Side-chain recognition between a minibinder and an actinomycete macro domain

The starting design was a helical minibinder of 94 residues, set against a macro domain-containing protein from Actinomycetes. Its first and third helices lay along a helical face of the target, while its third and fifth helices and its tail reached the neighbouring loops. All structures and effects on binding described here came from a prediction model, so they are plausible estimates rather than measurements.

Target sequence: MITETTGDLLRDDAQALVNTVNTVGVMGRGIARQFKREFPDVFTAYAEACADGRVQPGHILPVRLGDGDRWVLNFPTKRHWRQRSRLDDVEAGLDDLARILVRLDIRSVAVPPLGCGNGGLDWSQVRPLIFEKLGGLETDIRLYGPG

Starting binder sequence: DKMSKELISKAKEIYEKAKNGEITSNEEANSKAKEVIKEALESGNISEQNARVIVSFIYYGLPDFGFSLDQELIDLLKEFLSQQDIDYEEFISQ

The two are predicted to dock like this:
Amino acid sequence: MITETTGDLLRDDAQALVNTVNTVGVMGRGIARQFKREFPDVFTAYAEACADGRVQPGHILPVRLGDGDRWVLNFPTKRHWRQRSRLDDVEAGLDDLARILVRLDIRSVAVPPLGCGNGGLDWSQVRPLIFEKLGGLETDIRLYGPG
Amino acid sequence: DKMSKELISKAKEIYEKAKNGEITSNEEANSKAKEVIKEALESGNISEQNARVIVSFIYYGLPDFGFSLDQELIDLLKEFLSQQDIDYEEFISQ
Repeated sequence: MITETTGDLLRDDAQALVNTVNTVGVMGRGIARQFKREFPDVFTAYAEACADGRVQPGHILPVRLGDGDRWVLNFPTKRHWRQRSRLDDVEAGLDDLARILVRLDIRSVAVPPLGCGNGGLDWSQVRPLIFEKLGGLETDIRLYGPG
Repeated sequence: DKMSKELISKAKEIYEKAKNGEITSNEEANSKAKEVIKEALESGNISEQNARVIVSFIYYGLPDFGFSLDQELIDLLKEFLSQQDIDYEEFISQ
């Protein structure tokens, strides 16, 4: 079930929080900067994954928070900070996100407006894609719109 | 390759120590970071991707824990990024 909401995604009590990242190892702007400040270990895992070439469009990088059952799900929406987001990268990432939510038995997830901030994608194109790809899941999806 | 892994590990270690409160002064943070970047400048054959990761732990990492970067360190970072054909102003806009 998808519930659209507002507020600070980082304060959501969902089992998983979706972070938007580039592939080059920098969380310098937007929500990614906030995730780095809140979860330094997530940044460490992300940066090492980038150095290993493991962060690519269409592939979610899940990072477990501590030894509990909470997650940060790093969603690549930009290949470089200078480049705009691509709708097909968001589509492929949503396919992988859907698989990961099932694989990890994640029951609730907070999702940002993927690719719409610094990425420059139109929410009118991204929102229907999120509903298409995630709407059939049993997962409680808390969708944060652009502010 | 082996040198890149060592340098990434050293940059990560500085970040982890800053996170854990094991670095107690701005001078210590900058001194440790300068040692890593000077070693990186001397090694050569560091890929653009690995250079970005090394610098990311320092430039974007240390300020999260209350440290400011002194001008000497910034100049070293500019020089290191330039070796990899990375524009400093472009990098800090990320």

The binder's Y15, V53, F57 and F65 covered a largely nonpolar strip formed by the target's P40, F43, T44, A47 and A51. Beside it, the binder's S56 and Y60 met the target loop carrying G25, V26 and G28. Salt bridges ringed these contacts, joining binder K12 to target E48, binder K19 to target D41, binder D64 to target K36 and R37, and binder E90 to target R82. Substitutions below are all in the binder, and each mutant was built from, and compared with, the best design so far.

The first mutant, Y15M, scored far below the starting design. The tyrosine, on the first helix, had rested against the target's P40 and F43, and with methionine there the model could not place the binder reliably. A flat aromatic ring suits both proline and phenylalanine as a partner, and a flexible thioether chain probably made a poor replacement.

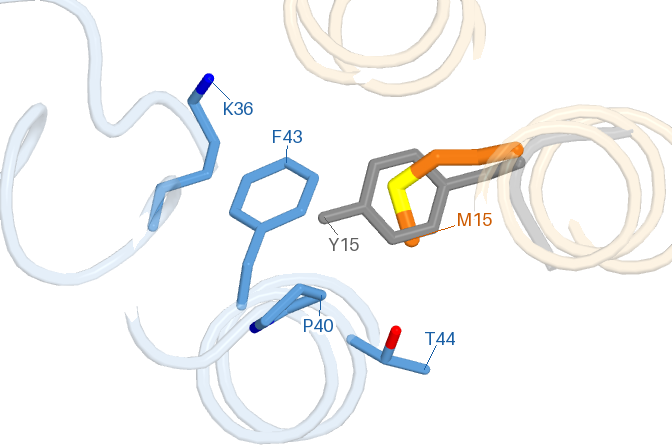
Y15M laid onto the earlier pose, with the old side chain in gray, the new one in orange and the target's K36, P40, F43 and T44 in blue. In every panel, a dashed line is a polar contact in that particular model; a bond that most other predictions lack is treated as absent in the text.

N50D left predicted binding essentially unchanged and was not kept. Asparagine and aspartate at this third-helix position both only grazed the target's A51, so the added negative charge apparently had little to act on.

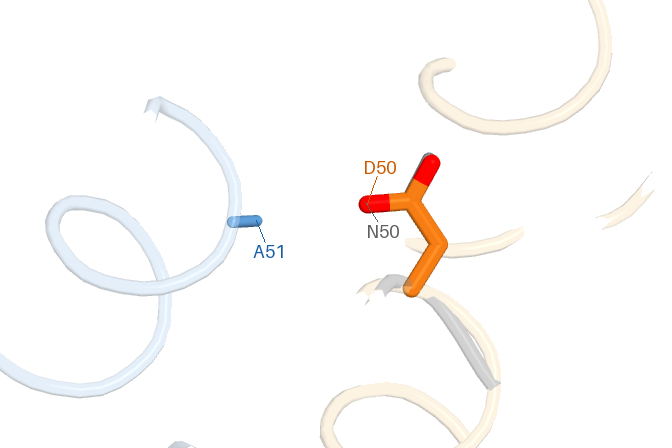
N50D beside the target's A51.

With S56V, predicted affinity fell sharply. The serine, in the middle of the third helix, had formed a hydrogen bond to the backbone of the target's G25, and the mutant had no dependable binding arrangement. Valine lacks a hydroxyl and branches close to the backbone, so it may have both removed the bond and crowded the loop.

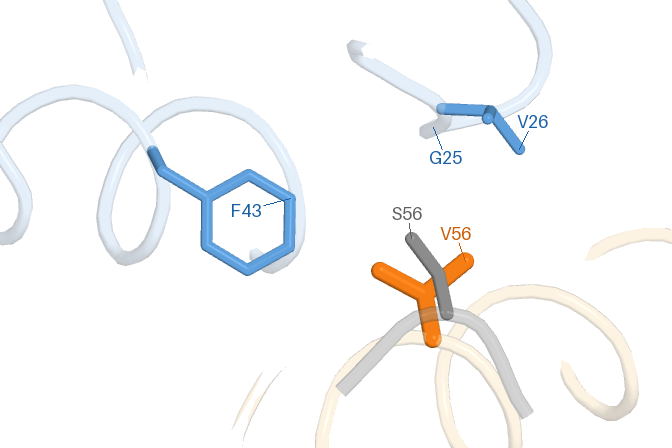
S56V with the target's G25, V26 and F43.

Q94T, at the binder's last residue, was predicted to diminish binding. Threonine still lay against the target's V26 and W81, but the backbone-to-backbone hydrogen bond with target R29 disappeared. A new bond from binder Q49 to the backbone of target T23 evidently did not compensate. The shorter, branched side chain may have changed how the tail settled against the loop, and glutamine was retained.

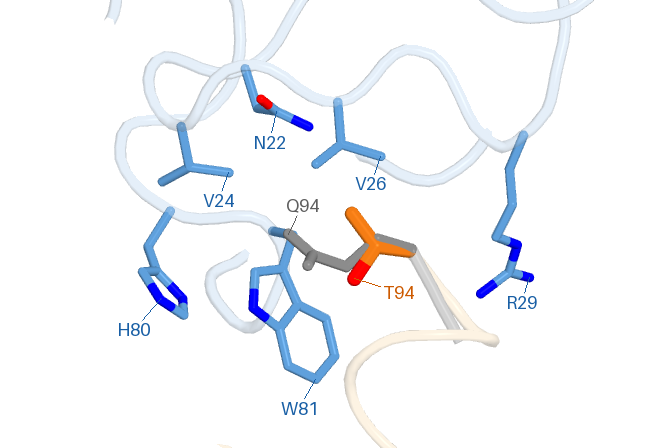
Q94T among the target's V24, V26, R29 and W81.

E16Q scored about level with the starting design, which stayed in place. On the first helix, the glutamate had made a hydrogen bond to the target's T44 while sitting near the like charge of target D41. Glutamine removed that repulsion but only brushed T44, so a small gain and a small loss may have cancelled.

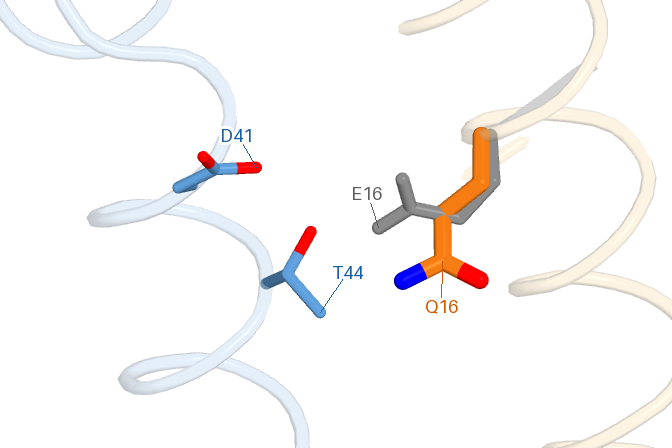
E16Q near the target's D41 and T44.

F65W made the binder much less likely to bind, by the model. The phenylalanine, on the third helix, had leaned on the target's P40, and with tryptophan no convincing complex emerged. Since both residues are aromatic, the likely difficulty was fitting the larger indole into the same space.

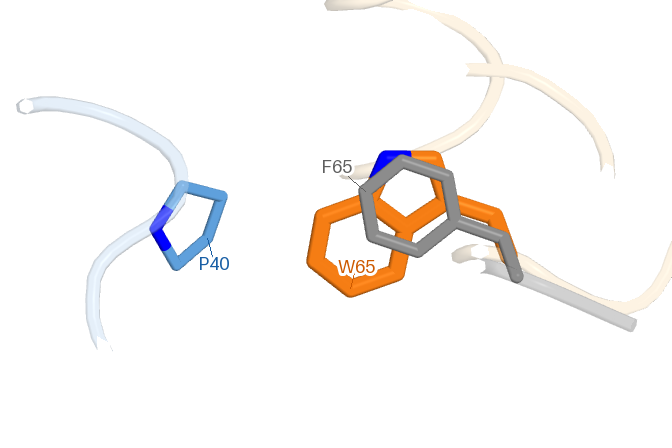
F65W next to the target's P40.

N50R was predicted to boost binding, and this mutant became the best design so far. Where asparagine had hardly reached the target's A51, arginine lay against it, donated a hydrogen bond to its backbone and formed a salt bridge with target D52. Length and positive charge plausibly let it reach partners that neither asparagine nor aspartate could use.

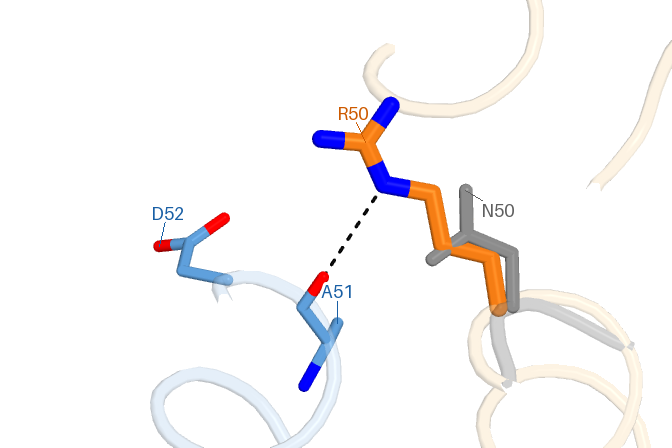
N50R with the target's A51 and D52.

I8V made no appreciable difference to predicted affinity, and isoleucine stayed. At this first-helix position, valine sat more snugly against the target's A51 than isoleucine had, despite being smaller. Either aliphatic residue seemed adequate at the edge of the nonpolar strip.

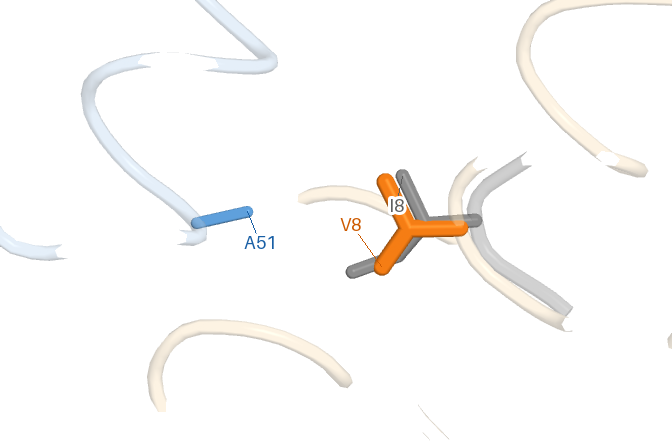
I8V beside the target's A51.

Predicted binding was likewise unchanged by I92V, which was set aside. Neither side chain made lasting contact with the target from this position on the fifth helix, so removing a methyl group presumably mattered little.

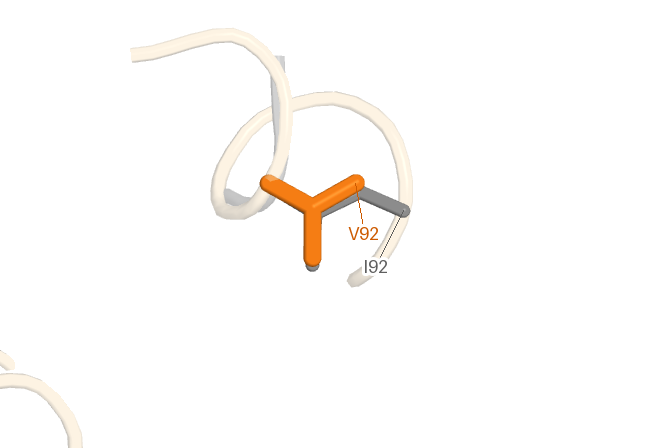
I92V, with no target residue close enough to be drawn.

K19V raised predicted affinity and was carried forward alongside R50. The first-helix lysine had touched the target's P40 and formed a salt bridge with target D41, whereas valine kept only the proline contact. Nearby, binder E16 lost both its hydrogen bond to target T44 and its unfavourable closeness to D41. These changes do not clearly explain the gain. An exposed salt bridge is often worth little in water, and a compact nonpolar group may simply have suited the proline better.

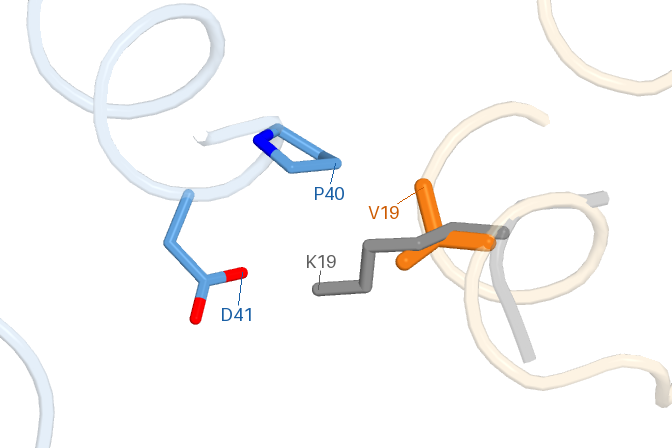
K19V with the target's P40 and D41.

The double mutant V19I+F65Y scored far below the best design so far. Isoleucine preserved the contact with the target's P40, but tyrosine at position 65 scarcely met that residue, and binder Y60 lost its contact with target G28. Both substitutions added bulk around the same proline. The weakened contact and the earlier F65W result cast suspicion on the tyrosine, although neither substitution was tested alone.

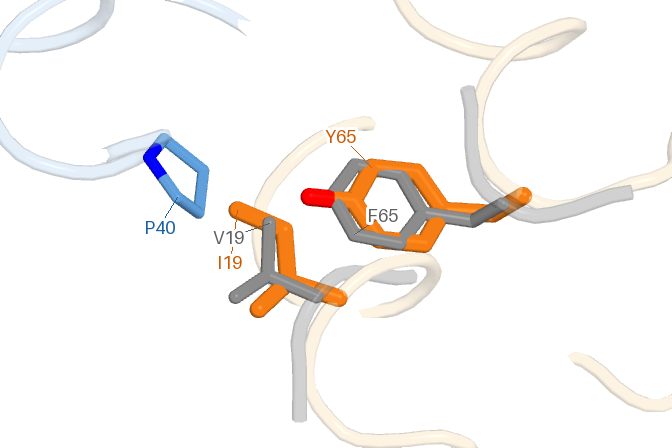
V19I+F65Y around the target's P40.

Predicted binding was also greatly reduced for S56M+F65Q. Methionine gave up the serine's hydrogen bond and spread across the target's G25, V26, F43, Y46 and A47, while glutamine all but lost touch with target P40. In addition, binder Y60 lost its hydrogen bond to target K36, and binder R50 no longer rested on target A51. The blame cannot be divided between the substitutions, but the broader contact at position 56 did not rescue the pair.

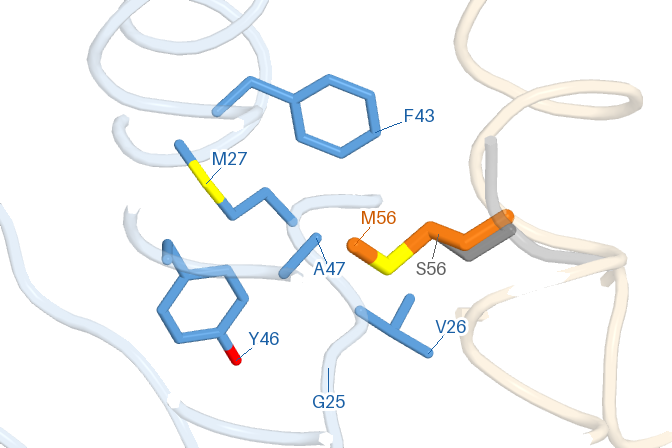
S56M, one substitution of the pair, with the target's G25, V26, F43, Y46 and A47.

R52K caused a large fall in predicted affinity. In the best design so far, this third-helix arginine lay against the target's W81. Lysine touched both W81 and V24 of the target, binder Q49 gained a hydrogen bond and contact with V24, and binder Y15 reached target T44, while binder Y60 came away from target G28. The contacts offer no clear reason for so large a loss. Arginine's flat guanidinium may have suited the tryptophan better than lysine's compact charged tip, but positive charge alone was evidently not enough.

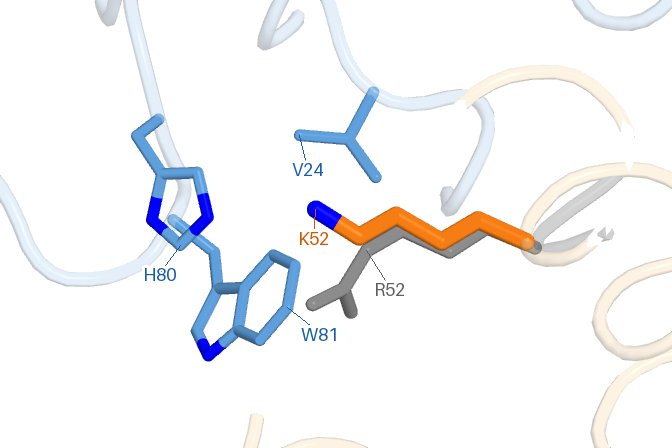
R52K near the target's V24, H80 and W81.

The S56D mutant was far less likely to bind, by the model, which found no settled position for it on the target. Serine's hydroxyl can donate a hydrogen bond to a backbone carbonyl, whereas an ionized aspartate cannot. Enclosing a negative charge between the target's G25 and F43 would probably have been costly as well.

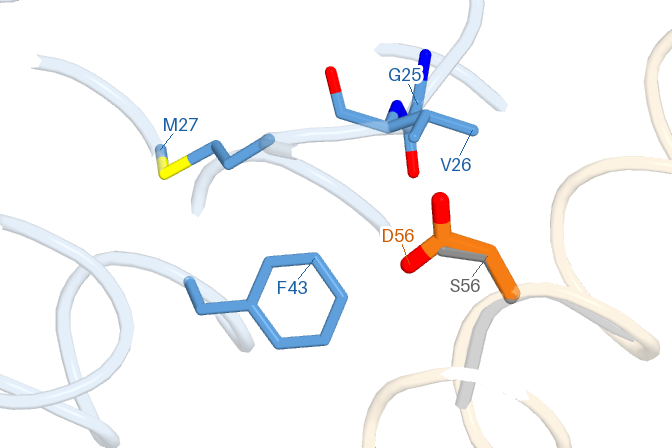
S56D laid onto the earlier pose, with the target's G25, V26, M27 and F43.

R52I+F91Y improved predicted binding and became the best design so far. Isoleucine touched the target's V24 as well as W81, and the tyrosine on the fifth helix added W81 to the V26 contact that phenylalanine had made. Binder V53 gained contact with target C50. Binder Q94 left target V26 but formed backbone hydrogen bonds with target G28 and R29. Isoleucine reached the same residues as the earlier lysine without bringing a charge, which may have suited this nonpolar patch. Because the substitutions came together, neither can be credited individually.

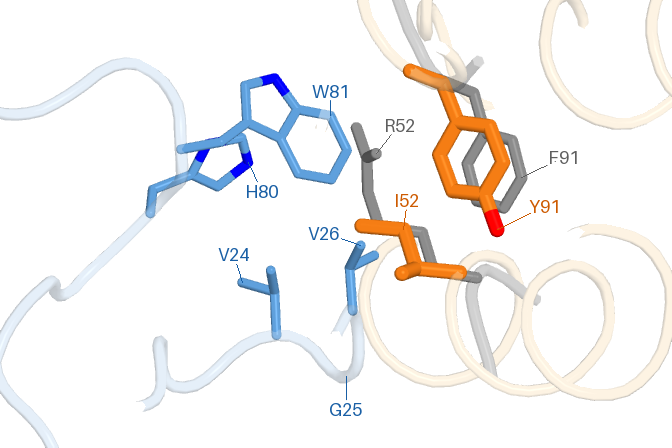
R52I+F91Y among the target's V24, G25, V26, H80 and W81.

The reversion R50N scored about the same as the best design so far, and arginine was kept. Asparagine lost the backbone hydrogen bond to the target's A51 and only skimmed that residue. Binder I8 lost its contact with A51, binder Q49 and V53 loosened their hold on target C50, and binder Y60 gained contact with target K36. By this stage the arginine no longer formed its salt bridge with target D52, which may explain why its earlier advantage had faded.

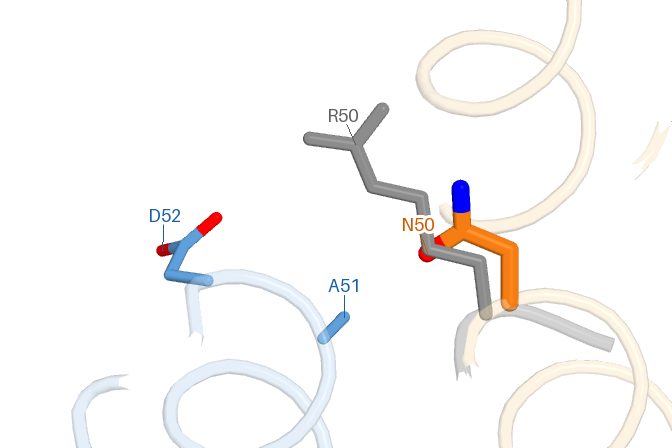
R50N beside the target's A51 and D52.

S56T+E90K was predicted to diminish binding greatly and was not adopted. Threonine preserved the hydrogen bond to the target's G25 while pressing against G25 and F43. On the fifth helix, lysine still touched the target's W81 and R82, but the salt bridge with R82 gave way to a pairing of like charges. Binder I8 lost target A51 and binder Q49 lost target C50, although binder Y15 gained target T44. The charge reversal, crowding by threonine's methyl group, or both could have been responsible.

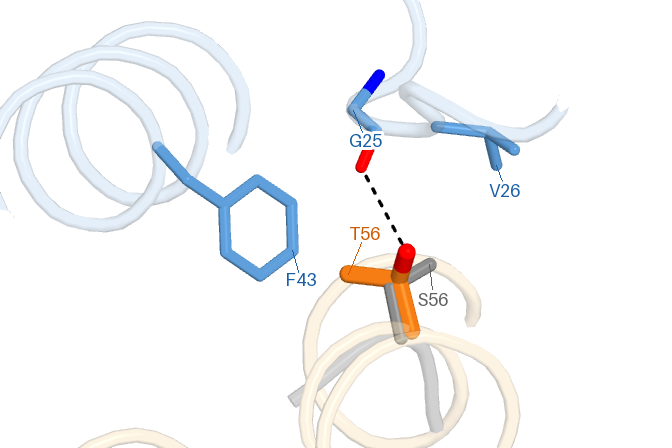
S56T, one substitution of the pair, with the target's G25, V26 and F43.

The best design overall carried K19V+N50R+R52I+F91Y. Its predicted binding was far better than that of the starting design, and its interface was modelled with confidence.

Final binder sequence: DKMSKELISKAKEIYEKAVNGEITSNEEANSKAKEVIKEALESGNISEQRAIVIVSFIYYGLPDFGFSLDQELIDLLKEFLSQQDIDYEEYISQ

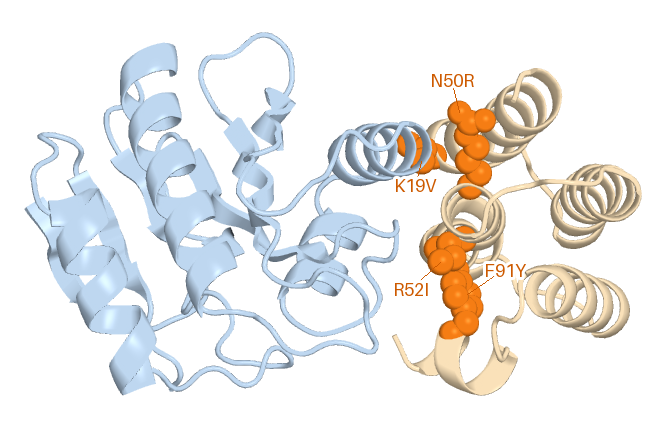
The final complex, with the target in pale blue, the binder in pale orange and the side chains that differ from the start as orange spheres.

For this target, the predictions favored a binder that covered P40 and F43 with closely fitted nonpolar side chains: tyrosine at binder position 15, phenylalanine at 65 and valine at 19. They favored serine at 56, small and able to bond to the backbone of target G25. Every mutant that replaced Y15, S56 or F65 scored far lower, though several carried a second substitution. Over the target's V24, V26 and W81, the preferred combination was isoleucine at 52 with tyrosine at 91, and glutamine at 94 was preferred to threonine. Binder V53, F57 and Y60, and the salt bridges from binder K12 and D64, persisted in the final interface but were never varied.

At the rim, arginine at binder position 50 was favored in one setting and dispensable in another, while positions 8, 16 and 92 tolerated conservative changes. The predictions argued against methionine at 15, added bulk or polarity at 65, larger or charged residues at 56, lysine at 52 and, less certainly, a positive charge at 90 facing the target's R82.